Client: My target is human PRELI domain-containing protein 2 (PRELID2): MGVSVDVHQVYKYPFEQVVASFLRKYPNPMDKNVISVKIMEEKRDESTGVIYRKRIAICQNVVPEILRKSLSTLVILCWKKVSILKVPNIQLEEESWLNPRERNMAIRSHCLTWTQYASMKEESVFRESMENPNWTEFIQRGRISITGVGFLNCVLETFASTFLRQGAQKGIRIMEMLLKEQCGAPLAE

The starting nanobody is: EVQLVESGGGLVQPGGSLRLSCAASGFTFSSHNMYWVRQAPGKGLEWVSEISYSGSMTKYPDSVKGRFTISRDNAKNTLYLQMNSLRPEDTAVYYCARETPGYWFAMYFGKEPTWDERGQGTLVTVSS

Co-folded model of the target and the binder:
């Protein structure tokens, strides 16, 4: 039940640079859909050095426009029947654990909007590459499960998986642009 | 749909060898780090090998180092485990697993990893 989208990307930049760019990713001119981001909590574990942060992001809801542009009759019918998809903004909760000593960072997020009809969760990790200590591996799993629209759940989940893949690709392009601007050309082997 | 299908298990005498295979589909195999994990009867999952996405780097715990060799063929979407000098304590169901973010969260929360992206397993029995 539900669909997942998995991403693996190698950024040819050291962990510290990738994390610094990630933490400054929002707001970003290339991602105009993010309206605001507020840090709700930040804690440092003195024994391990792990930095925990919780953030709430407010994003522009682009789902209605994407659904309206679909050529699929079933997707258009779902859009017309599920008015809750038309809310103006989406809230996302993000939690992160940054471990500078071990040079990894785990991030999880979930959508606070539409919880009656959908579960939308994302888990990501940045870590020093096994293959090159000057490179950073990024792995991500996004998962979406839609309920409450009957047999059309699968159609909406399939459409959502395409949207998640495109969003992940956009996120990677933004990261590469930020890294190039801040740190110069990628480090070759 | 991610699929991992292990094969090559069986009964072998102590000191013997086996080669396990894992056929992968439903994802870009060559871009993911991979693991072998095992579960002995009545025990939890134990990590026994890790290989990087290109195959250039490998890691082993002391319990199998020098006896087990992980490898991959990215053109065939296949992961391998060569097991030599097998001992009765190597008896377990062996799983291949893909690296996922969930592994890292389990470690942060002080819990055992679930290895939720693994195959059905292949049984290796080492006995005389």
């Amino acid at each position: 039940m539900g669909v997942s989208v998995d991403v693996h990307q190698v950024y040819k930049y050291p962990f510290e640079q990738v994390v610094a760019s990630f933490l400054r990713k929002y707001p970003n001119p290339m991602d105009k859909n993010v309206i605001s981001v507020k840090i709700m909590e930040e804690k440092r574990d003195e024994s391990t050095g792990v930095i925990y942060r919780k953030r709430i992001a407010i994003c522009q809801n682009v789902v209605p426009e994407i659904l309206r542009k679909s050529l699929s009759t079933l997707v258009i019918l779902c859009w017309k029947k599920v008015s809750i998809l038309k809310v103006p903004n989406i809230q996302l909760e993000e939690e992160s654990w940054l471990n500078p000593r071990e040079r990894n960072m785990a991030i999880r997020s979930h959508c606070l909007t539409w919880t009656q009809y959908a579960s939308m969760k994302e888990e990501s990790v940045f870590r020093e590459s096994m293959e090159n200590p000057n490179w950073t591996e990024f792995i991500q799993r996004g998962r979406i499960s839609i309920t409450g629209v009957g047999f059309l759940n699968c159609v909406l989940e399939t459409f959502a998986s395409t949207f998640l893949r495109q969003g992940a690709q956009k996120g990677i392009r933004i990261m590469e642009m930020l890294l190039k601007e801040q740190c110069g050309a990628p480090l070759a082997e | 749909e991610v699929q991992l299908v292990e094969s090559g298990g069986g009964l072998v005498q102590p000191g013997g060898s086996l080669r396990l295979s894992c056929a992968a589909s439903g994802f870009t195999f060559s871009s993911h780090n991979m693991y072998w994990v095992r579960q002995a009867p009545g025990k939890g999952l134990e990590w026994v090998s890790e290989i990087s996405y290109s195959g250039s780097m490998t890691k082993y715990p002391d319990s199998v180092k020098g006896r087990f060799t992980i490898s991959r063929d990215n053109a065939k979407n296949t992961l391998y485990l060569q097991m030599n000098s097998l001992r009765p304590e190597d008896t377990a169901v062996y799983y291949c697993a893909r690296e996922t973010p969930g592994y890292w969260f389990a470690m942060y929360f002080g819990k055992e990893p679930t290895w939720d992206e693994r195959g059905q397993g292949t049984l290796v029995t080492v006995s005389s």

Where does it sit?

Consultant: Across the target's strands, including W97, R108 and E137, and a loop bearing M130 and E131. Numbering is sequential along each chain, not an antibody scheme. All structures and binding effects here are computed, with no experimental test.

Client: The first mutant has S54E and Y108F. In CDR2, S54 hydrogen-bonds to target E131; in CDR3, Y108 hydrogen-bonds to target N104 and the W97 backbone. What is the expected effect?

Consultant: Expected to diminish binding greatly. No reliable pose emerges. Charge repulsion from E131 and loss of the tyrosine hydroxyl are plausible causes, but cannot be separated.

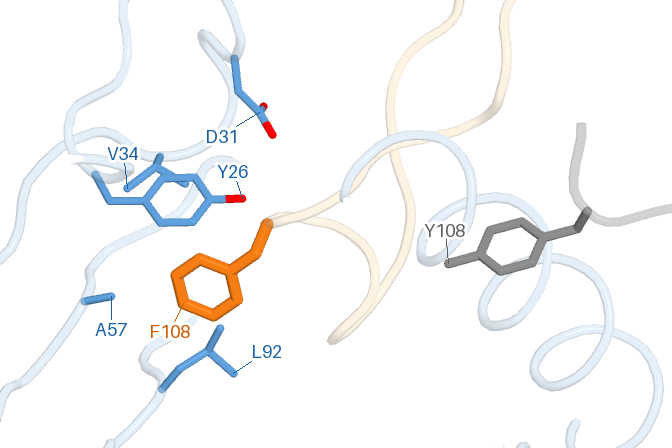
Y108F, with the old binder overlaid on the new pose near target Y26, D31 and L92 (old side chain gray, new orange, target blue). In every panel, a dashed line is a polar contact in that particular model; the description keeps to bonds found in a majority of the models.

Client: Binder F105 lies against target W97, A106, I107, R108 and E123. In what direction would F105Y move binding?

Consultant: Probably downward, as modeled. Tyrosine keeps W97 and hydrogen-bonds to R108, but loses the other contacts. Its hydroxyl may displace the ring.

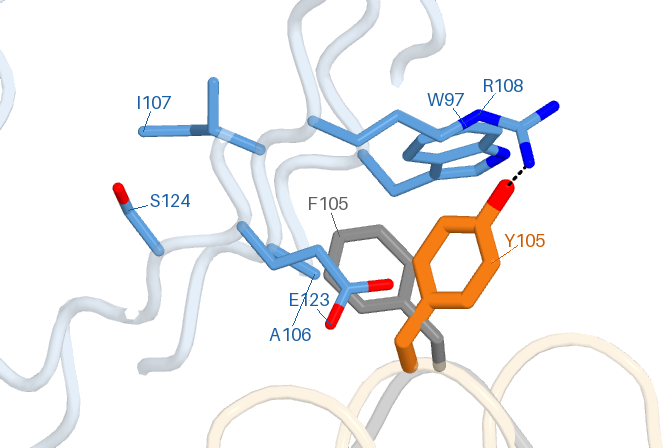
F105Y among target W97, A106, I107, R108 and E123.

Client: In CDR2, M57 rests on target M130 and E131. Is the binder worse after M57I?

Consultant: Yes, probably, by prediction. Isoleucine touches both residues too, though binder K59 loses contact with M130. A branched side chain may fit awkwardly here.

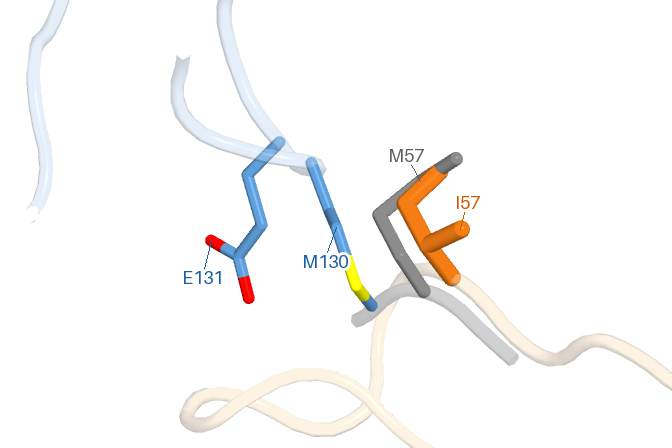
M57I beside target M130 and E131.

Client: Binder K59 touches target M130, and Y108 nestles among target V50, W97, N99 and A106. Does K59V with Y108F strengthen, weaken or preserve binding?

Consultant: Weakens it sharply, by this estimate, again without a credible pose. Both mutants containing Y108F fare badly, which casts suspicion on losing the hydroxyl, but neither isolates it.

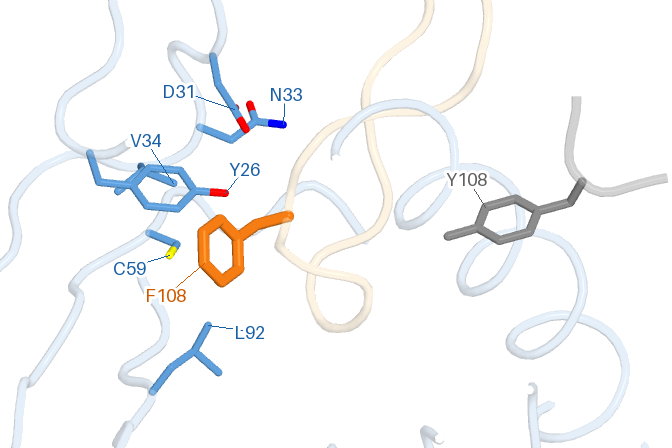
Y108F, with the old binder overlaid on the new pose near target Y26, D31 and C59.

Client: Back to binder M57, against target M130 and E131. Tighter or looser after M57S?

Consultant: Tighter, in the prediction, so this mutant becomes the incumbent, the design to beat. Serine still touches M130 and hydrogen-bonds to its backbone. A small polar group apparently suits this loop.

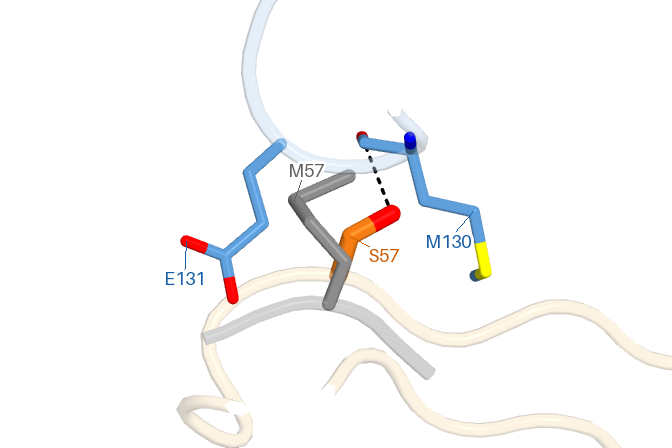
M57S beside target M130 and E131.

Client: In CDR2, S52 touches target M130 and hydrogen-bonds to E131. Is adding S52N beneficial, detrimental or neutral?

Consultant: Predicted to be highly detrimental. Asparagine only grazes those residues, and binder Y53 and the S54 backbone lose their hold on E131. The extra bulk may pry CDR2 away.

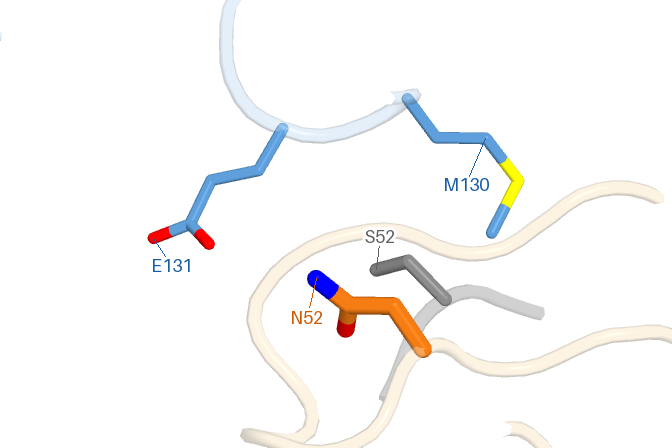
S52N beside target M130 and E131.

Client: In CDR3, F109 leans on target W97 and R108. What should I expect from F109M?

Consultant: Essentially no effect on binding is expected, so the incumbent stays. Methionine retains only W97, suggesting that the aromatic ring is dispensable.

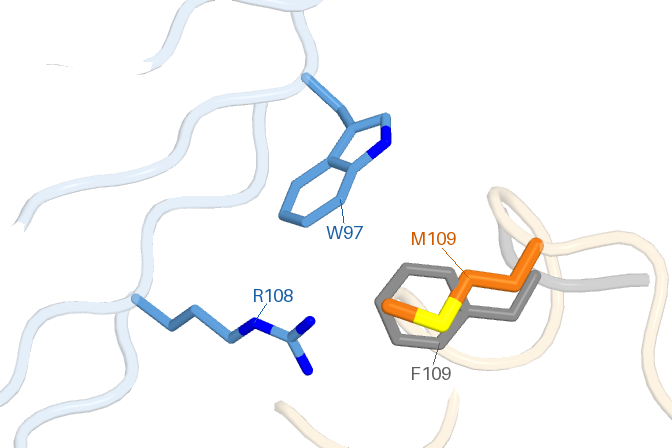
F109M beside target W97 and R108.

Client: Binder R98 forms a salt bridge with target D6. Which way would R98N move binding?

Consultant: Predicted binding stays about where it is, and R98 is kept. Asparagine finds no lasting partner, so that bridge seems to contribute little.

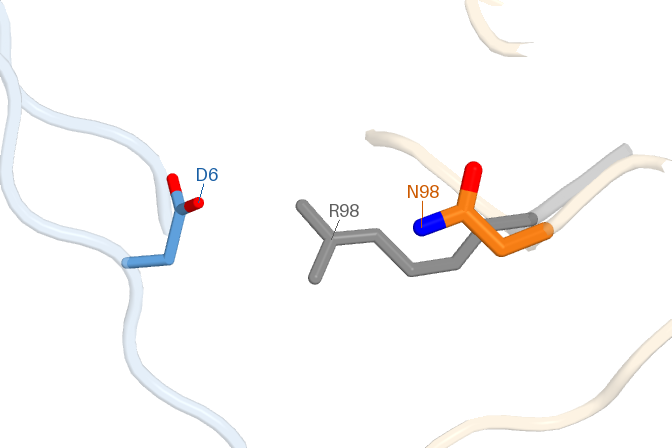
R98N near target D6.

Client: Binder F109 still contacts target W97 and R108. Is F109E worse than the incumbent?

Consultant: No, it is predicted to bind better, and joins M57S in the incumbent. Glutamate gives up W97 for a salt bridge with R108. Pairing with that charge appears more valuable than hydrophobic contact here.

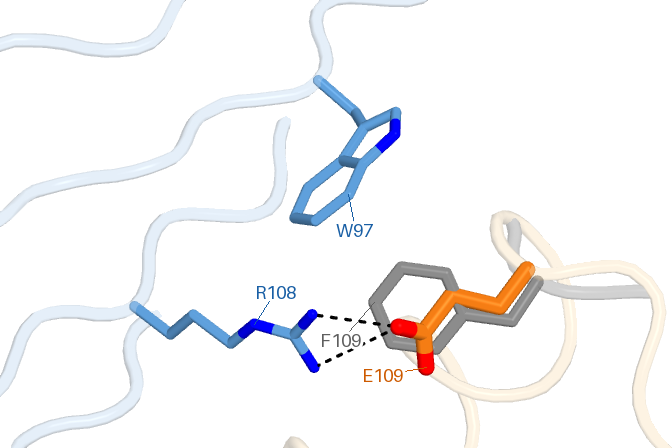
F109E beside target W97 and R108.

Client: Binder S57 bonds to the target's M130 backbone, while P101 in CDR3 lies on target E123, I139, Q140 and R141. Your best estimate for S57V with P101M?

Consultant: The pair weakens binding, by this estimate. Valine touches M130 and E131 but lacks the hydrogen bond. Methionine trades Q140 and R141 for S124 and V125, and binder D116 loses its bridge to R141. Either change could be responsible.

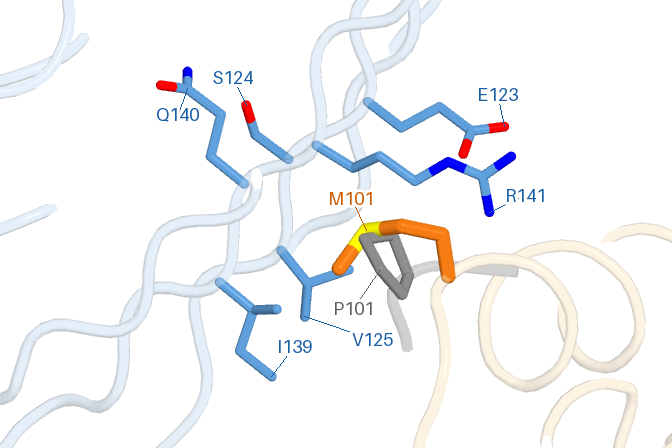
P101M among target E123, S124, V125, I139, Q140 and R141.

Client: In CDR1, H32 just brushes target H8; binder S52 holds target M130 and E131. Tighter or looser after H32F with S52R?

Consultant: Far looser, as computed. Phenylalanine skims H8 and I139, arginine loses E131, and binder N33 loses its bond to target E137. Crowding at position 52 would fit the S52N result, though H32F may contribute.

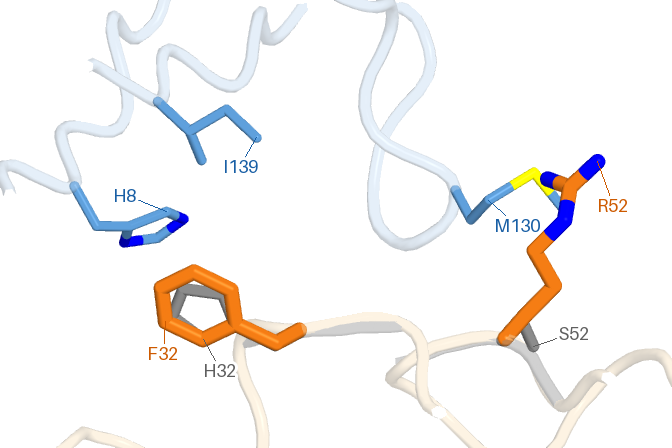
S52R and H32F, with the old binder overlaid on the new pose near target H8, M130 and I139.

Client: Binder H32 hardly reaches target H8, and G102 in CDR3 only grazes target E123 and R141. Which label fits H32W with G102E?

Consultant: Slightly beneficial, by prediction, and both enter the incumbent. Tryptophan spreads over target D6, V7, H8 and I139, while glutamate scarcely meets E123. The larger ring may fill spare room, but the credit belongs to the pair.

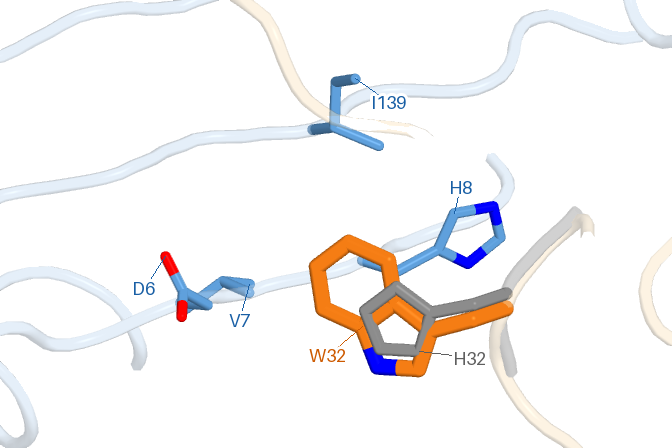
H32W among target D6, V7, H8 and I139.

Client: In CDR2, E50 forms a salt bridge with target R127 and touches M130. What is the expected effect of E50R?

Consultant: Little or none is expected, so E50 stays. Arginine keeps M130 and loses the bridge. New contacts elsewhere, such as binder W104 against target I139, may compensate.

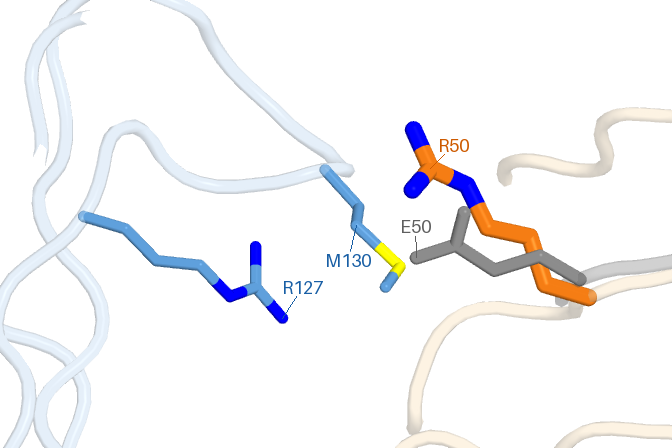
E50R beside target R127 and M130.

Client: Binder S52 still sits against target M130 and bonds to E131. In what direction would S52H move binding?

Consultant: Steeply downward, as modeled. Histidine bonds to target E137 instead, while binder N33 loses E137 and binder E50 loses R127 and M130. Again, a larger residue seems to disrupt its neighbors.

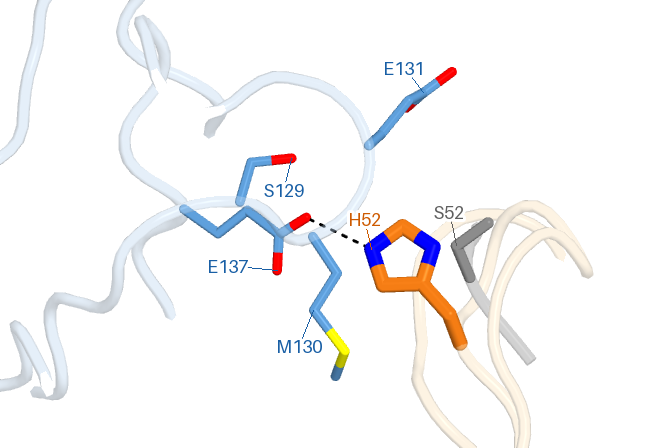
S52H among target S129, M130, E131 and E137.

Client: Which design ranks best overall?

Consultant: The one carrying H32W, M57S, G102E and F109E, predicted to bind far better than the start, with a confidently modeled interface: EVQLVESGGGLVQPGGSLRLSCAASGFTFSSWNMYWVRQAPGKGLEWVSEISYSGSSTKYPDSVKGRFTISRDNAKNTLYLQMNSLRPEDTAVYYCARETPEYWFAMYEGKEPTWDERGQGTLVTVSS

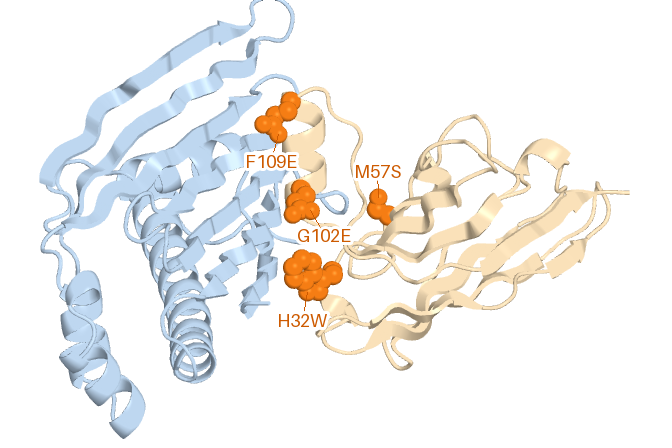
The final complex, with the target pale blue, the binder pale orange and side chains differing from the start as orange spheres.

Client: So what does this target want from a binder?

Consultant: The predictions favor small hydrogen-bonding side chains in CDR2: serines at 52, 54 and 56 for target E131, and at 57 for the M130 backbone. Around target W97, they favor phenylalanine at binder 105, probably tyrosine at 108, and glutamate at 109 to pair with target R108. Tryptophan at binder 32 with glutamate at 102 adds a little, while the salt bridges from binder 50 and 98 appear negotiable.

Above all, they argue against bulk at binder 52, where every mutant with a larger residue ranks far worse. More tentatively, avoid branching at 57, an acid at 54, adding a hydroxyl at 105 or removing the one at 108.